Mutations in a nanobody designed against a Marseilleviridae MORN repeat protein

The target was a MORN repeat-containing protein from the Marseilleviridae, a family of giant viruses. The site lay mostly on strands, with some loop residues, and mixed charged side chains with aromatic and other hydrophobic ones. All structures and effects on binding were computed predictions, not measurements.

Target sequence, possibly one domain of the protein: MQSTKTLLPDQGDGKIRHQKVKRWKEWDFMGRVRHHKKVERFCDGKRHGNSDVFINGKIDSSTQYVDGEMHGTERVWFESGRLSMVTHYFKGKCHGVHKTFHEDGTIAWETRYVQDKPFDDERFWGLEEGKSSKKQSER

Starting nanobody: EVQLVESGGGLVQPGGSLRLSCAASGFPFEEYWMSWVRQAPGKGLEWVAVISGEGDHTDYVDSVKGRFTISRDNAKKSLYLQMNSLRAEDTAVYYCARGRAGGGSRFPFRLQVRGQGTLVTVSS

Here is the predicted structure of the unmutated complex.
Amino acid sequence: MQSTKTLLPDQGDGKIRHQKVKRWKEWDFMGRVRHHKKVERFCDGKRHGNSDVFINGKIDSSTQYVDGEMHGTERVWFESGRLSMVTHYFKGKCHGVHKTFHEDGTIAWETRYVQDKPFDDERFWGLEEGKSSKKQSER
Amino acid sequence: EVQLVESGGGLVQPGGSLRLSCAASGFPFEEYWMSWVRQAPGKGLEWVAVISGEGDHTDYVDSVKGRFTISRDNAKKSLYLQMNSLRAEDTAVYYCARGRAGGGSRFPFRLQVRGQGTLVTVSS
């Protein structure tokens, strides 16, 4: 594993920003090596900005942080480079739209959250007969 | 291969304590946020707790705050859940789970790998 720490440009507000880059290997179920690179960004010692993971040089995931908490978007990609998931956070809690996608780009699941609580249960959406809006579409 | 093996479950009376352990192998444990999730009989998976790779951030589902403590030992590649003041509603199979390397989640749907679980039964 390699790990480096680098100061980032001053934003004019007197805060100390840096990033950490870490690299390691994992082996998939077929025995193929997957080279991971993680880039984490910090402001005054707390996660701030994007935390990104690359696998074999391609973006795997990216998560936005503000003041140590997830805030903004998180995105995850398939190995093909197509978007797999997007989730929104507000001050560390899931808040906003959550979507997952099939490899062909069609939406597999979509729901909304308010403070980690899904909006798609029957109490929120009114009467939804027998449908268990809890499950992703699998077609 | 990535493996997660839970242990430490058992039968305990209400108000009792248990400490769950999870042995991790096949990946650089310290680079991943780790979680405990549980599944009560006949119910879906519920996220219980998460800890960051370096252990500097933890979070818990509200129903266990103040009673449960998640911790990790990166040198031993082990994850722990100290469970105090156990209640009947804590009865479940408890799973150790790994998320993506880029961060943890309060949701089971973000987890990549889960162990086979260890049963905790809280009963009089």

Numbering ran sequentially along each chain and followed no antibody scheme. All mutations were in the nanobody, and each round was built on and compared with the best design so far, called the baseline.

Round 1 tested E30L+G104P. E30 in CDR1 grazed target M1, and G104 in CDR3 had no consistent partner. The pair was expected to weaken binding and was dropped. The variant could not be placed reliably on the target. Proline may have restricted the CDR3 backbone, although the lost charge could also have mattered.

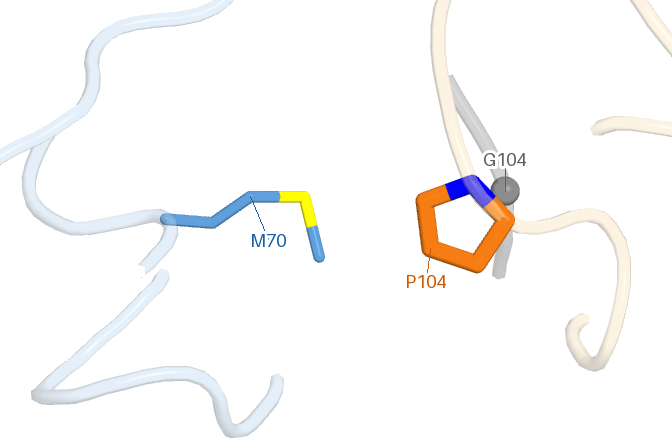
G104P near target M70, with the old residue in gray, the new one in orange and the target in blue. Each close-up shows one of several predicted models, with close polar atoms joined by dashes; a bond that most other predictions lack is treated as absent in the text.

Round 2 combined G104Y+F107Y in CDR3, where F107 rested against target C94 and Y113. Following these mutations, predicted binding was greatly reduced. No dependable binding geometry emerged. A large ring in place of glycine, or a hydroxyl added at a hydrophobic contact, might have disturbed the loop.

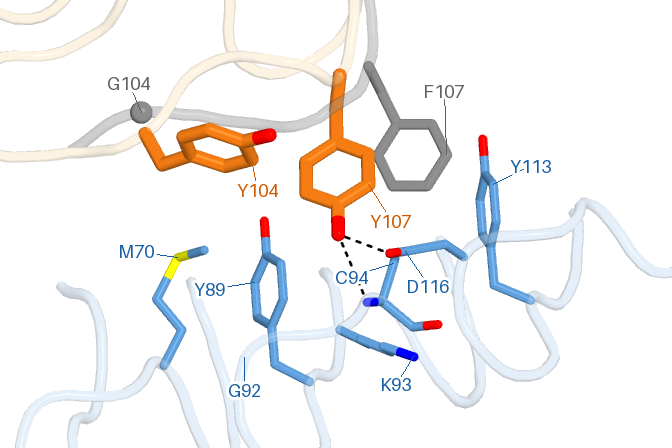
G104Y+F107Y with target residues including Y89, C94 and Y113.

Round 3 introduced E31L+R98N. E31 lay against target M1, K22 and W24, formed salt bridges with K22 and K38, and made a backbone hydrogen bond to K38. R98 paired with target E26. Relative to the baseline, modelled affinity was lowered. The new contacts were uncertain, but neither neutral replacement could form a salt bridge, a plausible cause.

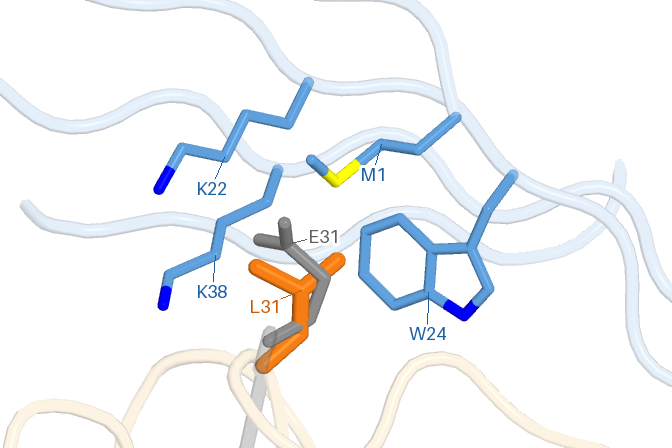
E31L with target M1, K22, W24 and K38.

Round 4 examined W33Y+G103W. Both original residues brushed target Y65, and W33 also brushed target R47. The pair appeared strongly detrimental to predicted binding. Without a trustworthy pose the cause stayed open, though tryptophan may have needed more room than the glycine position offered.

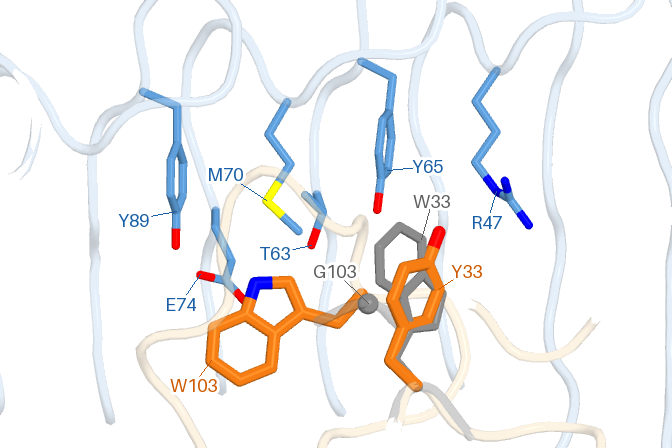
W33Y+G103W overlaid on the baseline pose, near target R47, Y65 and M70.

Round 5 tested G102Y+F107R. G102 lightly touched target S51, V53, S61, T63 and Y65, while F107 met target C94 and Y113. These mutations were expected to weaken binding severely. No reliable complex was obtained. Crowding at position 102 and a charge in place of a packed aromatic ring were both possible reasons.

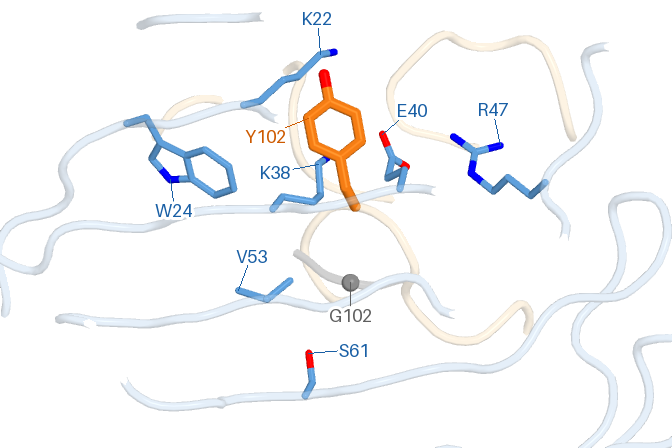
G102Y overlaid on the baseline pose, near target K38, E40, V53 and S61.

Round 6 made A101Y+G104I, replacing an alanine that sat against target W24 and a glycine with no regular contact. Afterwards, computed binding was sharply reduced. The variant's placement was unresolved, and the loop may have been unable to accommodate the added bulk.

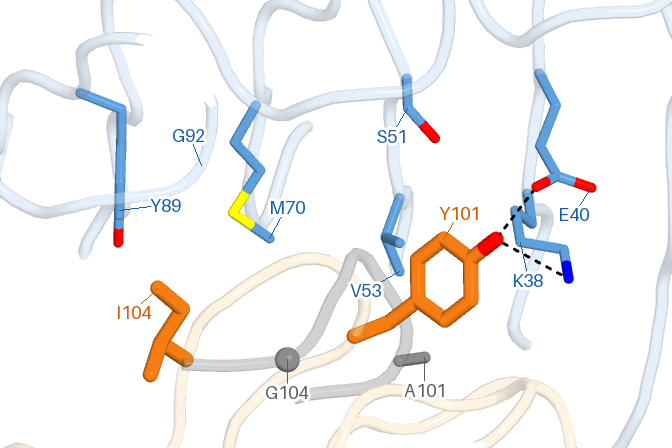
A101Y+G104I with target residues including K38, V53, M70 and Y89.

Round 7 introduced G102A+F109R. G102 skimmed the target surface around V53, and F109 leaned on target H98. Predicted affinity fell below that of the baseline, still the starting design. No convincing pose was found, so lost flexibility could not be distinguished from lost aromatic packing.

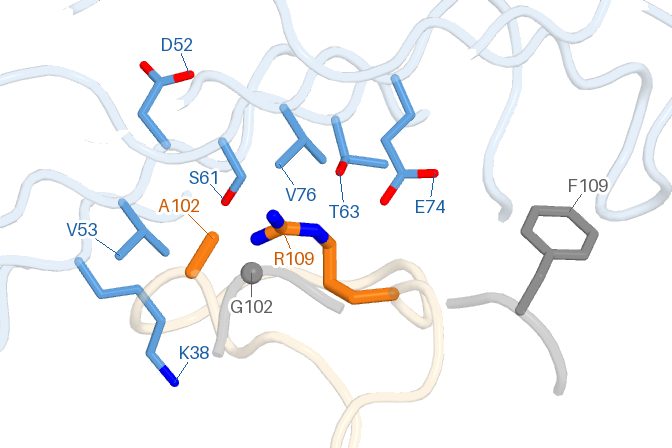
G102A+F109R overlaid on the baseline pose, near target V53, S61, E74 and V76.

Round 8 examined P28E+R110Q. P28 in CDR1 lay on target W24, and R110 in CDR3 formed a salt bridge with target E74. The pair appeared highly beneficial to predicted binding and became the baseline. In a shifted pose, E28 contacted target M1 as well as W24, and Q110 met target M85. Binder A101 and G104 gained backbone hydrogen bonds to target K38 and E74, respectively. Better seating of CDR3 may have outweighed both the lost salt bridge and a new approach of binder E54 to the like-charged target E40. Neither mutation could be credited alone.

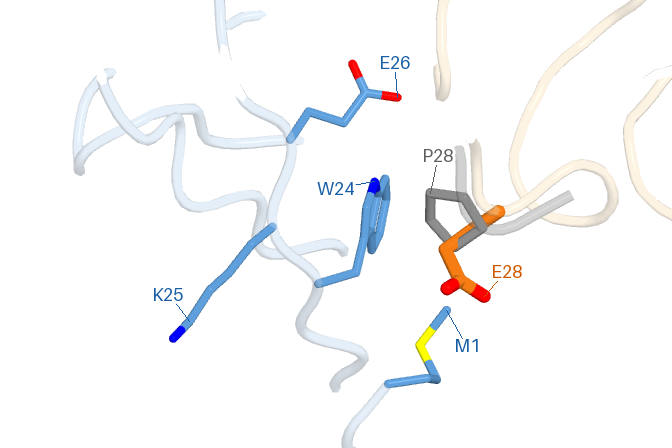
P28E with target M1, W24, K25 and E26.

Round 9 added G102E+L111F to this baseline. G102 grazed target V53 and S61, and L111 had no lasting contact. The pair was expected to leave binding about as it was and was not kept. The pose moved, with E102 touching target V53, hydrogen bonding to S51 and T63, and making a backbone hydrogen bond to S61. F111 remained unengaged. The cost of stripping water from the glutamate may have offset its new bonds.

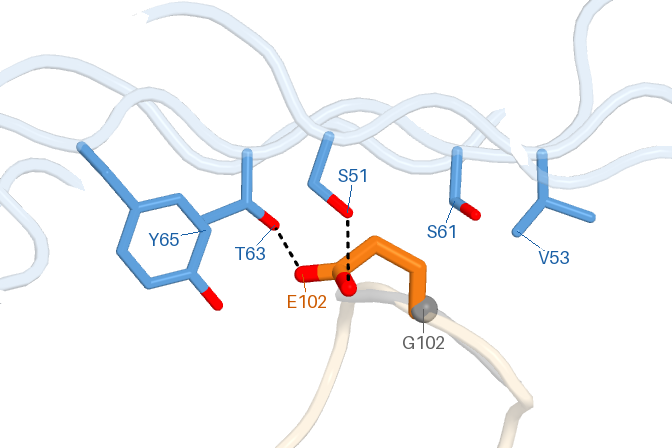
G102E with target S51, V53, S61, T63 and Y65.

Round 10 tested E28Y+F107Y. E28 rested on target M1 and W24, and F107 now lay among target M85, T87, H98 and Y113. Following these mutations, predicted binding was essentially unaltered, and the baseline stood. Y28 kept both partners and added a hydrogen bond to the M1 backbone, while Y107 kept all but T87. Binder H57 gained contact with target M70, but binder D62 lost its salt bridge to target K117. Gains and losses seemed to cancel.

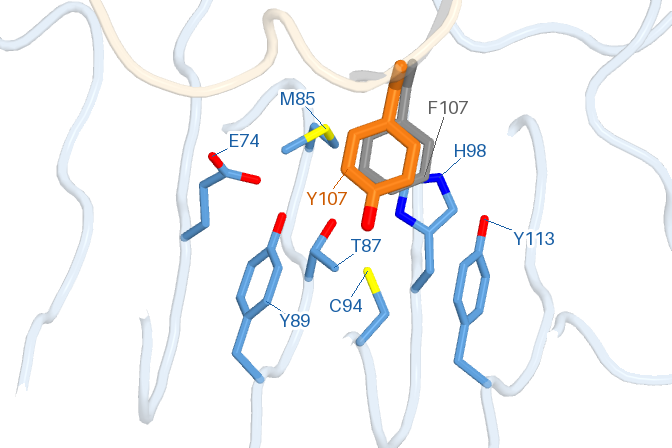
F107Y with target residues including M85, T87, H98 and Y113.

Round 11 combined E31L+F107Y, altering the glutamate paired with target K22 and K38 and the ring beside target M85, T87, H98 and Y113. Relative to the baseline, modelled affinity was greatly lowered. L31 retained target M1, W24 and the backbone bond to K38 but lost the salt bridges. The pose changed, and Y107 moved to target Y89 and C94, hydrogen bonding to the C94 backbone and D116. Binder E28, D62 and G104 lost their links to target M1, K117 and E74, respectively. Because F107Y had been tolerated alongside E28Y, the missing charge at position 31 was the likelier cause, though it was not isolated.

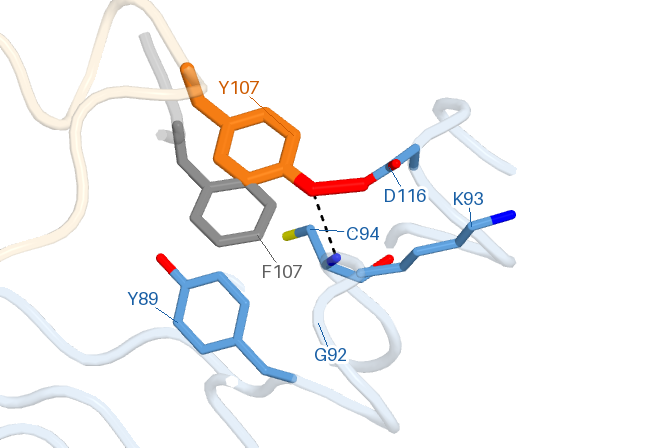
F107Y with the baseline binder overlaid on the new pose, near target Y89, C94 and D116.

Round 12 examined E28D+R106L. E28 touched target M1 and W24, while R106 lay against target C94 and formed a salt bridge with D116. The pair appeared very detrimental to computed binding. No credible pose resulted. Leucine could not pair with target D116, and the shorter aspartate might have reached its partners less well.

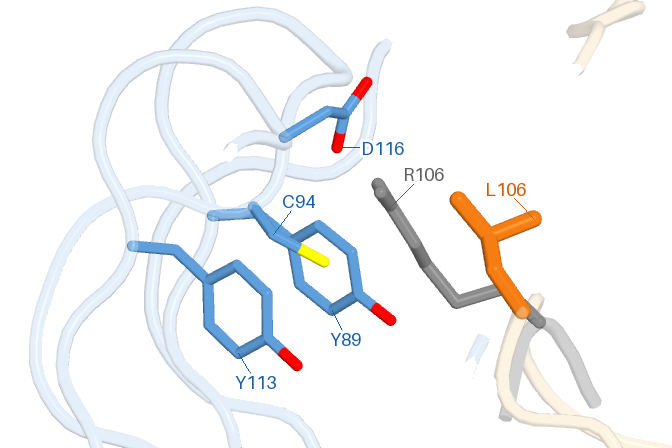
R106L with target Y89, C94, Y113 and D116.

Round 13 introduced H57N+P108H. H57 in CDR2 made only glancing contact with target Y65, G68, E69 and M70, as did P108 in CDR3 with target W125. The pair was expected to improve binding and was carried forward. N57 hydrogen bonded to the backbone of target G68, and H108 bonded to target E74 while lying against V76 and M85. Binder F107 gained contact with target C94 as binder R106 lost it, and binder E54 lost a salt bridge to target R47. Turning marginal contacts into defined ones probably explained the gain, but each mutation's share was unknown.

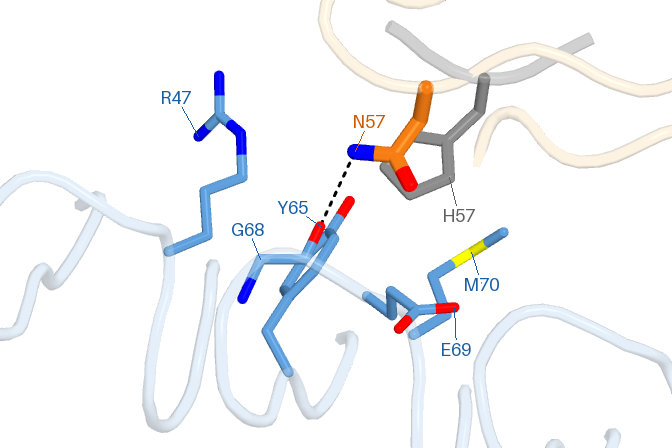
H57N with target R47, Y65, G68, E69 and M70.

Round 14 added G53P+G104P to the new baseline. G53 in CDR2 had no stable partner, and G104 just reached target E74. Following these mutations, predicted binding was greatly reduced. The complex could not be modelled with confidence. The sparse original contacts did not explain the loss, but proline may have excluded backbone shapes that glycine allowed.

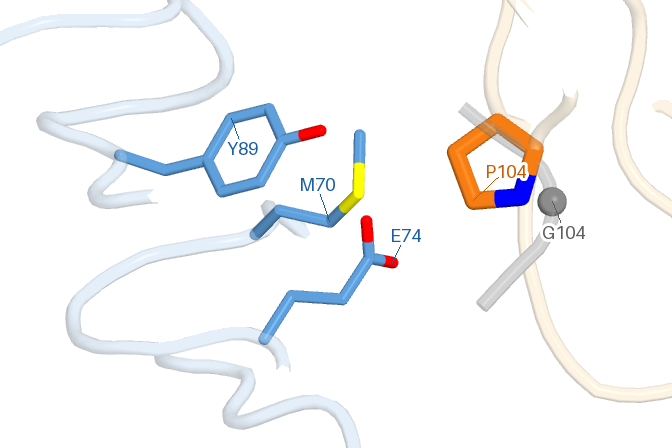
G104P overlaid on the baseline pose, near target M70, E74 and Y89.

Round 15 tested D56A+S105M. D56 lay against target R47 in a salt bridge, and S105 touched and hydrogen bonded to target Y89. Modelled affinity was far lower than the baseline's. The variant had no well-defined placement. Both replacements removed a polar group that had a partner, which likely contributed.

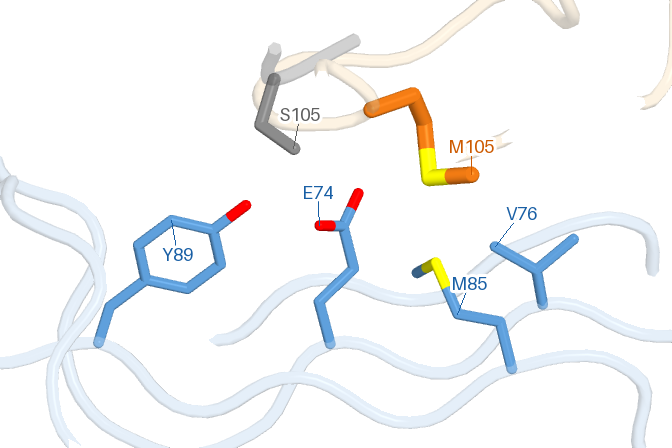
S105M with target E74, V76, M85 and Y89.

Round 16 examined T58K+G104P. T58 in CDR2 made no persistent contact, and G104 grazed target E74. The pair appeared strongly detrimental to predicted binding. K58 found no partner, and in a displaced pose P104 brushed target H98 and Y113. Binder D62 lost its salt bridge to target K117, A101 its backbone bond to target K38, and F107 its contact with target T87. This was consistent with proline reshaping CDR3, although an effect of the lysine was not excluded.

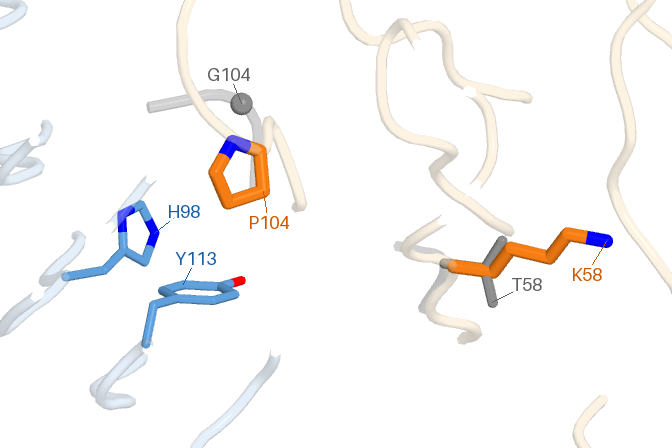
T58K+G104P with the baseline binder overlaid on the new pose, near target H98 and Y113.

The best design was that of round 13, carrying P28E+H57N+P108H+R110Q. It was predicted to bind far better than the starting nanobody, and its interface was modelled with confidence.

Final nanobody: EVQLVESGGGLVQPGGSLRLSCAASGFEFEEYWMSWVRQAPGKGLEWVAVISGEGDNTDYVDSVKGRFTISRDNAKKSLYLQMNSLRAEDTAVYYCARGRAGGGSRFHFQLQVRGQGTLVTVSS

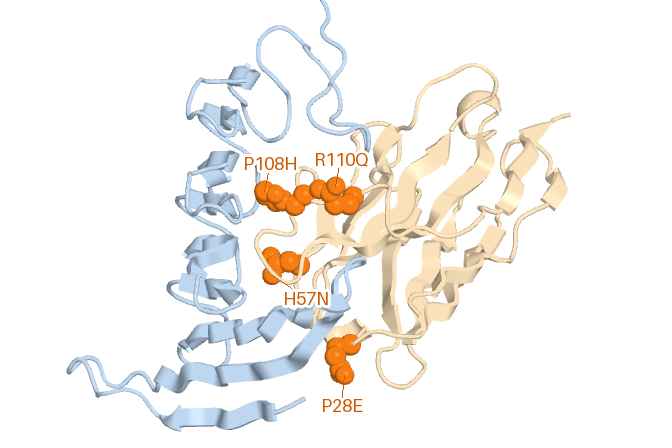
The whole final complex, with the target in pale blue, the binder in pale orange and side chains that differ from the start as orange spheres.

Overall, the predictions favored a binder that matched the target's charges. Acidic residues at binder positions 31 and 56 served target K22, K38 and R47, while arginines at 98, 100 and 106 paired with target E26, D60 and D116. Binder E28, Y32 and A101 gathered around target W24, and an aromatic ring at 107 covered the target patch of M85, T87, C94, H98 and Y113. Side chains able to hydrogen bond suited positions 57, 105 and 108, facing target G68, Y89 and E74. The predicted gains came in pairs, E28 with Q110 and N57 with H108.

The predictions disfavored variants that removed the charge at binder positions 31, 56, 98 or 106, put arginine in place of F107 or F109, or placed large aromatic residues at 101 to 103. Every variant that replaced G104 also fared worse, suggesting a preference for glycine there. Since all mutations were tested in pairs, these preferences for single positions remained inferences.